User: A methionine on one helix of this target, a bacterial gamma-glutamylcyclotransferase AIG2-like domain-containing protein, lies where all three loops of a nanobody meet. How does the starting design sit around it?

Target: MLHFAYGSNLKIEFLKTILPNAKYVMKACIPNSEIQYSFWSKTQQAGISNIMHVPGKMVHGALFETTEEEMIALDTMEGIYVGDYSRKTFLALGEDGKWYPSELYQVIDPQGPFKPSESYVKGMLEGAKELELDADYIKVIEKMYADSKVV

Starting nanobody: DVQLVESGGGLVQPGGSLRLSCAASGFTVSLYIMGWFRQAPGKEREFIGAIIWIVGNTLYADSEQGRFTISRDNSKNTLYLQMNSLRPEDTAVYYCAKLDIPLFNGDPEYLVDYWGQGTLVTVSS

In silico complex, binder last:
């Protein structure tokens, strides 16, 4: 099965601590979507990333091949069993121009948006750069953080 | 009510071994990630490692790999920390923790939802 990573799971070193046998497949994107920090972490006092439906926008990320058995560990990390995120199947457009059914995590009850922590965004950007995601997309994420405010 | 009760601390000689236990109650432990921390005198609390309960996968702080092993017993809802080749520098209060979820990369600390009371380990001849 394929997992589409768009947030902290882009850092392959981190992802492999959860999914030891996951394999990087390729870069991909989810059309008509945008990153929003719409999960509030009370212990972090900060927003955590989500993928939202926004026509004309695109979320860039990566596809990883894994197993259902290993995905149970990631489900726990994403708080599926306590109602924080849900696992969803989306069609990801691979860099090869083909569509792939892939599993991603989406906030069940989006709130905010909220300001993410600097460390969270740094980790996400490090993962994106390591995987060589589109440079213009990386600038979009950097600008989104720079423009974010708690009002 | 969430309860985390550590046991197994005490005085041990350098080079010795000790196994800590943490009995968890008041929540469905298999839905969560459990961890071990320690705090040496005059130091900040330090992450040791965590276990993703349902699958049994463990992850450790970079500084702690090799001497300490985390495990669990599903039938007893009990988390363990096996500590081998103990040194005076391992003297600390050891804490069991229920971690907050979701977790993410880039944070140098795992966030803790609930702490145990701690158990003292003293490594001295």
């Amino acid at each position: 099965m394929l997992h589409f990573a768009y947030g902290s799971n882009l850092k392959i070193e981190f992802l492999k601590t959860i999914l030891p046998n996951a394999k990087y497949v390729m870069k991909a994107c989810i059309p008509n979507s945008e990153i929003q920090y719409s999960f509030w972490s009370k212990t972090q006092q900060a927003g955590i990333s989500n993928i939202m439906h926004v026509p004309g926008k695109m979320v860039h990320g990566a596809l990883f091949e894994t197993t259902e058995e290993e995905m149970i560990a990631l489900d726990t990390m994403e708080g599926i069993y306590v109602g924080d995120y849900s696992r969803k199947t989306f069609l990801a457009l691979g860099e090869d121009g083909k569509w792939y059914p892939s599993e991603l995590y989406q906030v069940i009850d989006p709130q905010g948006p909220f300001k993410p922590s600097e460390s969270y965004v740094k980790g996400m950007l490090e993962g994106a750069k390591e995987l060589e995601l589109d440079a213009d997309y990386i600038k979009v994420i950097e600008k989104m953080y720079a423009d974010s405010k708690v009002v | 009510d969430v309860q985390l009760v550590e046991s197994g601390g005490g005085l041990v000689q350098p080079g010795g071994s000790l196994r800590l236990s943490c009995a968890a109650s008041g929540f469905t432990v298999s839905l969560y990630i459990m961890g071990w921390f320690r705090q040496a005198p005059g130091k900040e609390r330090e992450f040791i490692g965590a276990i993703i309960w349902i699958v049994g996968n463990t992850l450790y702080a970079d500084s702690e790999q090799g001497r300490f092993t985390i495990s669990r017993d599903n039938s007893k809802n009990t988390l363990y920390l096996q500590m081998n080749s103990l040194r005076p520098e391992d003297t600390a209060v050891y804490y069991c923790a229920k971690l907050d979820i979701p977790l993410f990369n880039g944070d140098p600390e795992y966030l803790v939802d609930y702490w145990g009371q701690g158990t003292l380990v003293t490594v001295s001849s």

Model: Every structure and outcome here comes from prediction, not from measurement. With each chain numbered sequentially, not by an antibody scheme, that methionine is the target's Met77. It touches the binder's Ile33 in CDR1, Ile52 in CDR2 and Leu103 in CDR3. CDR1 also covers the target's Tyr81 and Val82, while CDR3 reaches its Phe14, Phe39, Thr43 and Gln44.

User: What does Ile52Phe + Asn105Met + Asp107Glu do?

Model: It is predicted to be harmful, so the starting design stays. Beforehand, Ile52 rests on the target's Ala73, Thr76 and Met77, Asn105 meets its Phe14, and Asp107 has no lasting partner. The variant cannot be placed reliably, and no single mutation can be blamed.

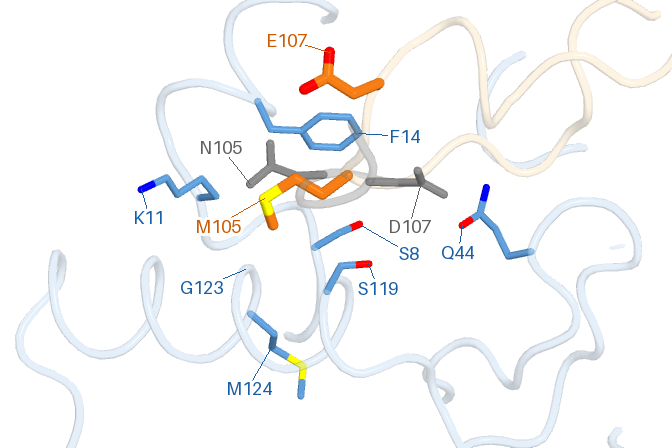
Asn105Met + Asp107Glu near the target's Phe14 and Ser119, with old side chains gray, new ones orange and target residues blue. Here and below, any dashes link polar atoms that lie close in one sampled model; only those that persist from model to model count as bonds in the text.

User: And Asp100Leu, in CDR3?

Model: This scores below the start and is dropped. Aspartate hydrogen-bonds to Thr43 in a target loop, whereas the leucine variant has no trustworthy modelled arrangement. Losing a side chain that can hydrogen-bond may be the cost.

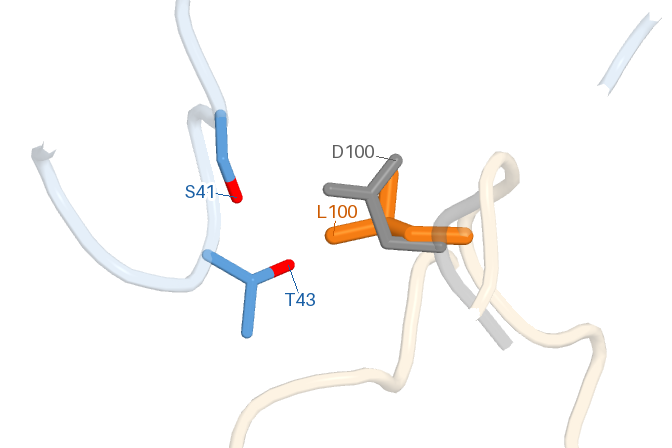
Asp100Leu beside the target's Ser41 and Thr43.

User: How does Leu103Gly fare?

Model: It is expected to enhance affinity and becomes the best design so far. Leucine lies against the target's Met77, and their backbones share a hydrogen bond. Glycine only grazes the target's Gln44, Ile48 and Tyr120, but the binder's Phe104 moves from Ile48 and Tyr120 onto Phe14 and Met77. Removing the side chain probably lets the loop settle differently.

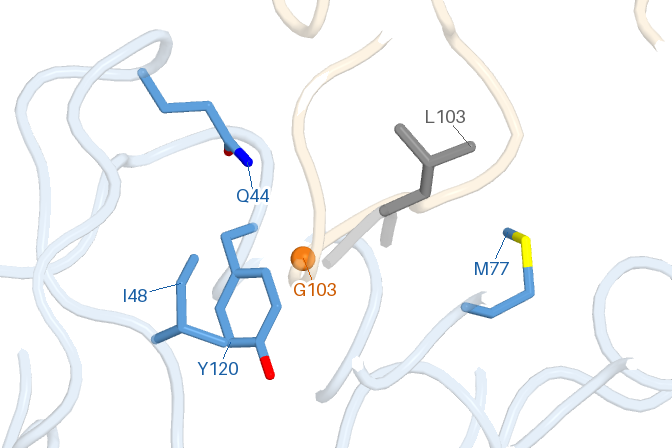
Leu103Gly among the target's Gln44, Ile48, Met77 and Tyr120.

User: What about Ile54Leu, in CDR2?

Model: The variant scores above the best design so far and replaces it. Both side chains lean on the target's Tyr81, so the contacts leave the gain unexplained.

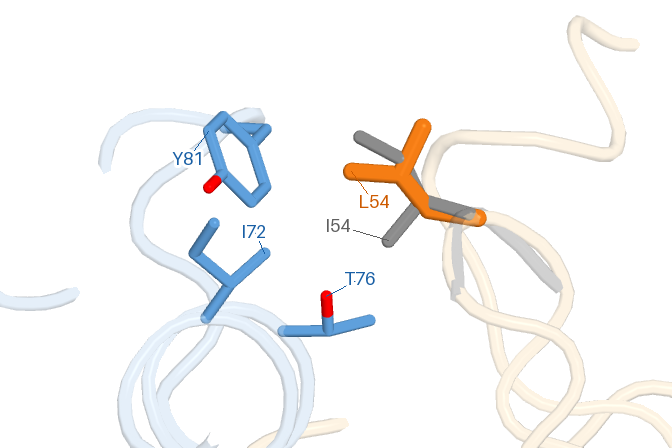
Ile54Leu with the target's Ile72, Thr76 and Tyr81.

User: What happens with Ile101Pro?

Model: It is predicted to strengthen binding and is kept. This CDR3 position shifts from the target's Gly79 to Met77, and the backbone of the binder's Pro102 gains a hydrogen bond to the target's Gln44. Proline may hold a favorable turn, although the binder's Asp100 now lies near another negative charge, the target's Asp84.

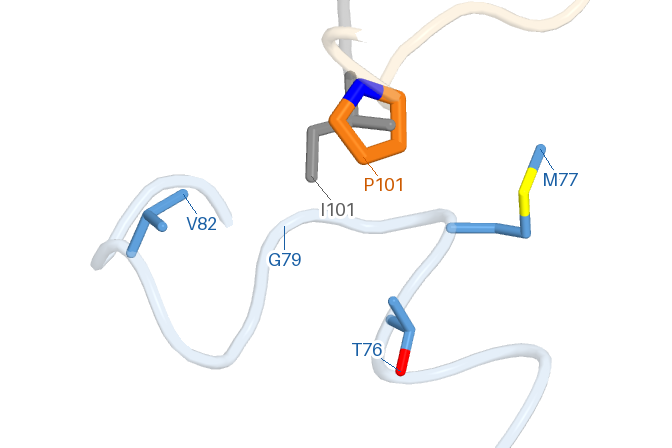
Ile101Pro near the target's Met77 and Gly79.

User: And next door, Pro102Leu?

Model: Affinity is expected to fall, so proline stays. Either residue contacts the target's Phe39, Glu78, Asp84 and Tyr85. With leucine, however, the binder's Gly103 and Asn105 lose their hydrogen bonds to the target's Gln44 and Ser119, respectively. This suggests that proline's rigid ring positions its neighbors.

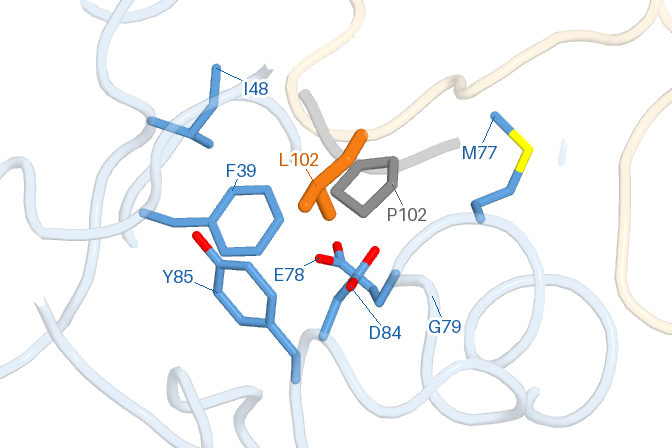
Pro102Leu amid the target's Phe39, Glu78, Asp84 and Tyr85.

User: Further along CDR3, what does Pro108Phe do?

Model: It is predicted to be helpful and carries forward. Proline has no consistent contact, while phenylalanine reaches Thr17 on a target helix, and the binder's Tyr110 settles against the target's Gln44. The large ring plausibly covers surface that proline cannot.

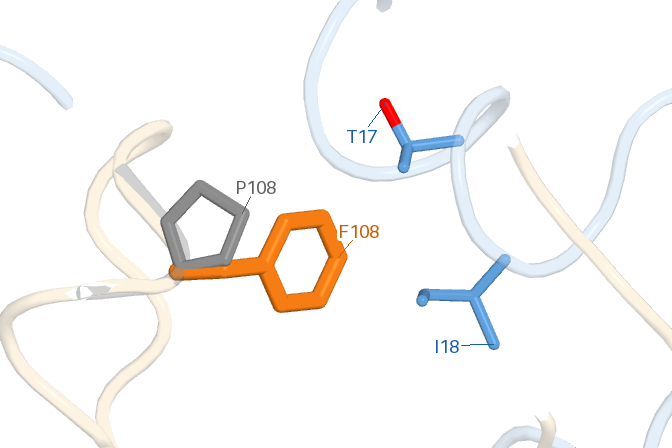
Pro108Phe beside the target's Thr17 and Ile18.

User: How does Asp100His compare?

Model: It scores about level with the best design so far, which keeps aspartate. Histidine replaces the like-charge approach to the target's Asp84 with a hydrogen bond, but that attractive chemistry brings no clear computed gain.

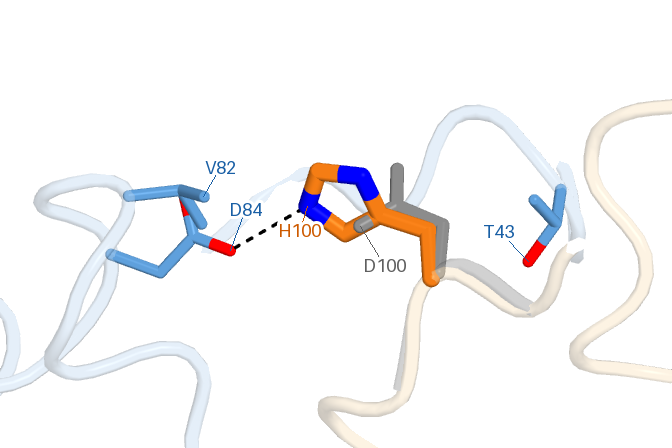
Asp100His with the target's Thr43 and Asp84.

User: What about Leu31Phe + Pro102Asn + Gly106Phe?

Model: Together they are predicted to weaken binding, and none is kept. Position 31 still covers the target's Tyr81 and Val82, and Phe106 presses on its Phe14, which glycine only skims. Asn102 retains the target's Phe39 and bonds to the Met77 backbone, but gives up Glu78, Asp84, Tyr85 and Gln44. Losing proline may matter, as Pro102Leu suggests, though this variant cannot isolate it.

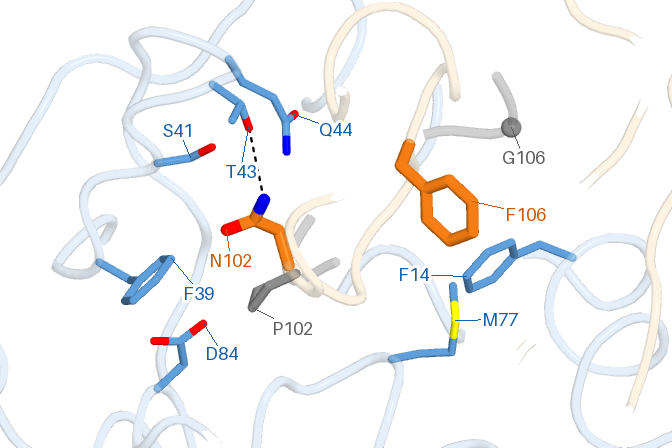
Pro102Asn + Gly106Phe near the target's Phe14, Phe39 and Met77.

User: And Phe108Ile?

Model: It scores below the best design so far, so phenylalanine remains. Isoleucine loses the contact with the target's Thr17, and the binder's Phe104 comes off the target's Met77. Being hydrophobic seems insufficient here without the ring's reach or shape.

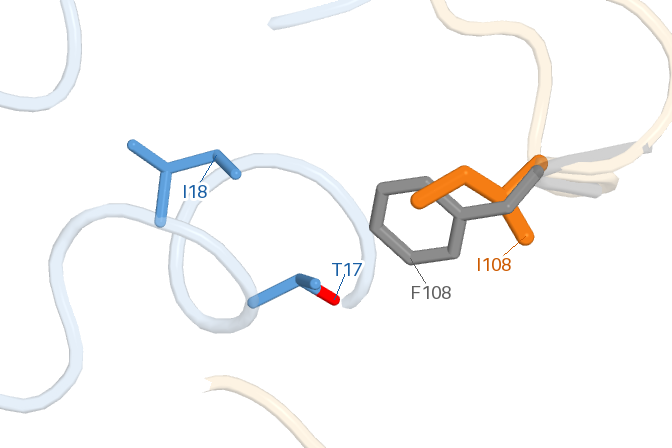
Phe108Ile beside the target's Thr17 and Ile18.

User: What does Gly106His do?

Model: This mutation is expected to reduce affinity and is set aside. Where glycine brushes the target's Phe14, histidine hydrogen-bonds to its Lys11. Meanwhile the binder's Phe104 and Phe108 leave the target's Thr17, and Tyr110 leaves its Gln44. The added bulk may unsettle more than the new bond repays.

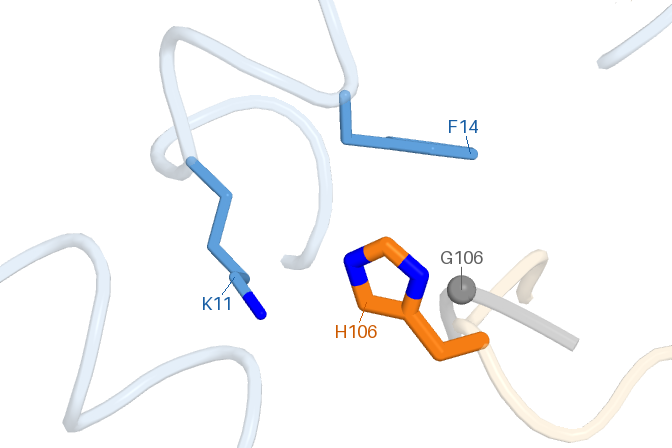
Gly106His with the target's Lys11 and Phe14.

User: How about Tyr110Asn?

Model: It is predicted to be harmless but no better, so tyrosine stays. Both residues contact the target's Gln44 and hydrogen-bond to its Thr43 through their backbone, so the aromatic ring appears dispensable.

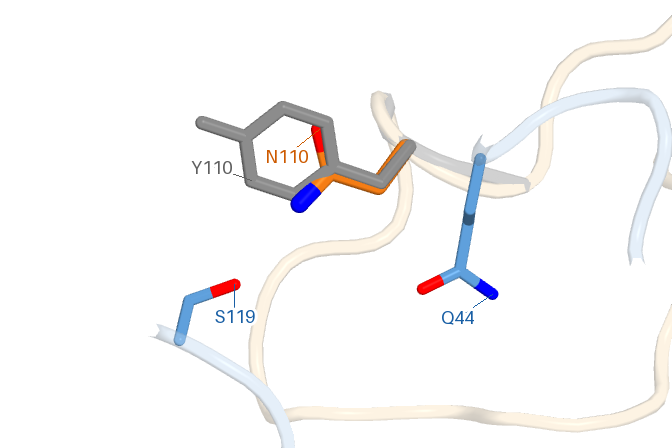
Tyr110Asn near the target's Gln44 and Ser119.

User: And Asp113Asn, toward the end of CDR3?

Model: Predicted binding is essentially unchanged, and the mutation is not adopted. Asparagine loosens aspartate's contact with the target's Thr43, and the binder's Tyr110 loses its bond there, while Phe108 and Leu111 gain contact with the target's Met77. These shifts may cancel.

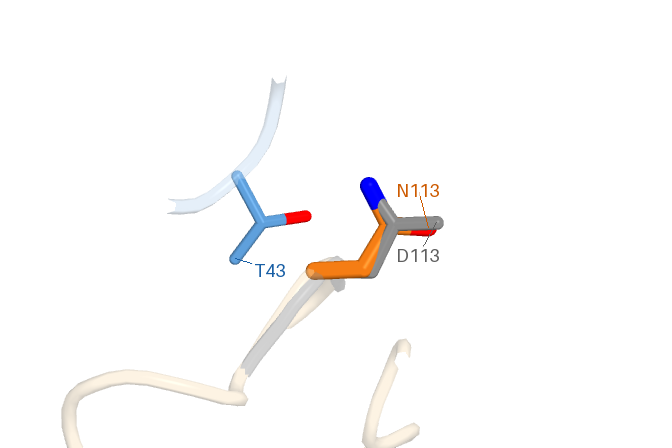
Asp113Asn beside the target's Thr43.

User: What does the reversal Pro101Ile show?

Model: It is predicted to be harmful, so proline is retained. Isoleucine keeps the target's Met77 and adds Gly79, but the binder's Ile33 and Tyr110 lose their packing against the target's Thr76 and Gln44, respectively. Both directions of this swap fit the idea that proline shapes the loop.

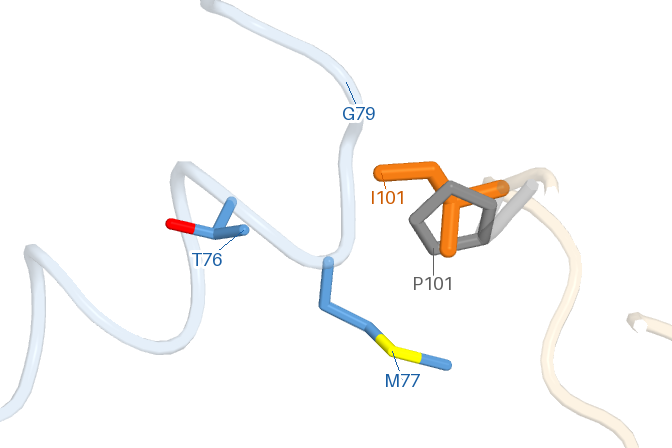
Pro101Ile with the target's Thr76, Met77 and Gly79.

User: What happens with Gly103Val?

Model: Binding is predicted to weaken, and glycine stays. Valine trades glycine's backbone hydrogen bond to the target's Gln44 for the same Met77 contacts that leucine makes, and the binder's Pro101 loses its hold on Met77. Both side chains seem to draw the loop into a less favorable arrangement.

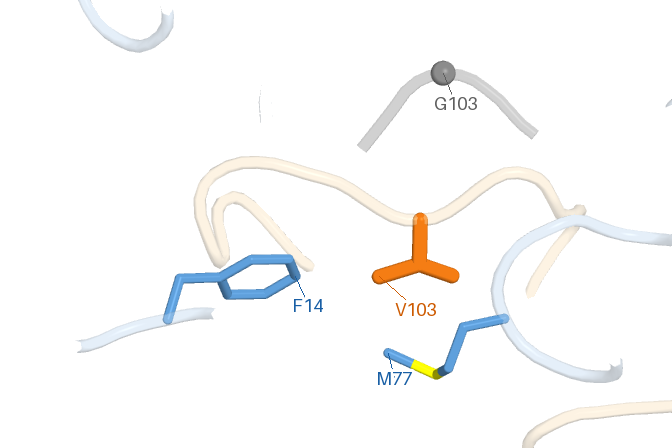
Gly103Val near the target's Phe14 and Met77, with the old binder laid onto the new pose.

User: How does Tyr110His + Leu111Asn + Asp113Ser fare?

Model: It scores above the best design so far, and all three carry forward. His110 keeps tyrosine's contacts, Asn111 hydrogen-bonds to the target's Gln44 where leucine hardly reaches, and Ser113 eases away from its Thr43. Elsewhere the binder's Asp100 no longer crowds the target's Asp84, and Ile52 regains Met77, although Phe104 and Phe108 leave the target's Thr17. Small polar residues may suit this polar loop, but the credit cannot be divided.

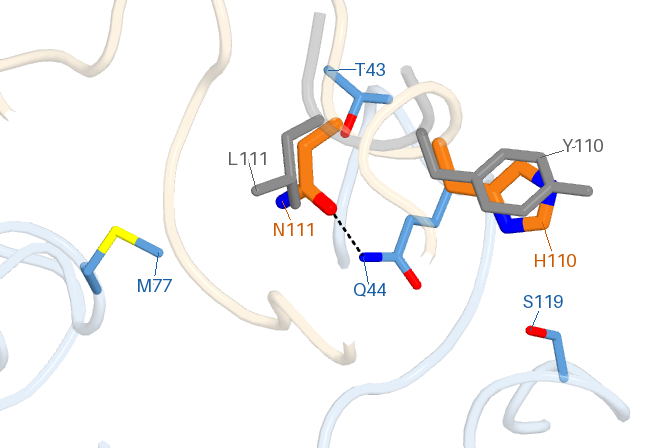
Tyr110His + Leu111Asn near the target's Thr43, Gln44 and Met77.

User: And Ile33Val, in CDR1?

Model: It is expected to leave affinity about the same, so isoleucine stays. Isoleucine contacts the target's Thr76 and Met77, whereas the shorter valine just brushes Met77, and the binder's Leu31 loses the target's Tyr81. The contacts do not explain why this is tolerated.

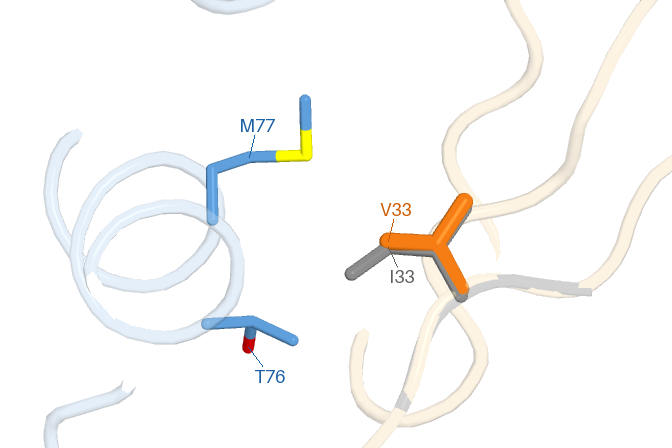
Ile33Val beside the target's Thr76 and Met77.

User: Which design ranks highest overall?

Model: The one carrying Ile54Leu + Ile101Pro + Leu103Gly + Pro108Phe + Tyr110His + Leu111Asn + Asp113Ser. It scores far above the start, and its interface is predicted with confidence.

Final nanobody: DVQLVESGGGLVQPGGSLRLSCAASGFTVSLYIMGWFRQAPGKEREFIGAIIWLVGNTLYADSEQGRFTISRDNSKNTLYLQMNSLRPEDTAVYYCAKLDPPGFNGDFEHNVSYWGQGTLVTVSS

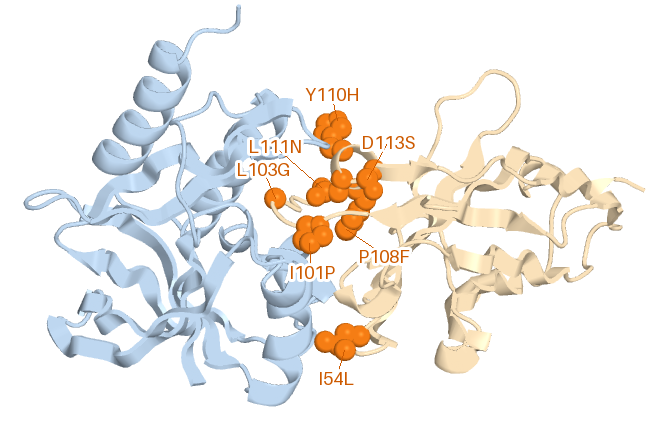
The whole final complex, with the target pale blue, the binder pale orange and side chains that differ from the start as orange spheres.

User: What does this target want from a binder?

Model: The predictions favor hydrophobic side chains at binder positions 31 to 33, 52, 54 and 55, covering the target's helical surface from Ile72 to Val82, with leucine preferred to isoleucine at 54. In CDR3 they favor Pro101 against the target's Met77, Pro102 against its Phe39 and Tyr85, Gly103 bonding to its Gln44, and Phe104 between its Phe14 and Met77. Phenylalanine is also preferred at binder position 108, although its contact does not persist in the final model.

Polar binder residues at 100, 110 and 111 suit the target's Thr43 and Gln44, and the binder's Asn105 bonds to the target's Ser119. The predictions argue against leucine at 100, replacing either proline, or adding bulk at 103 or 106, where a new local contact can come at the expense of others along the loop.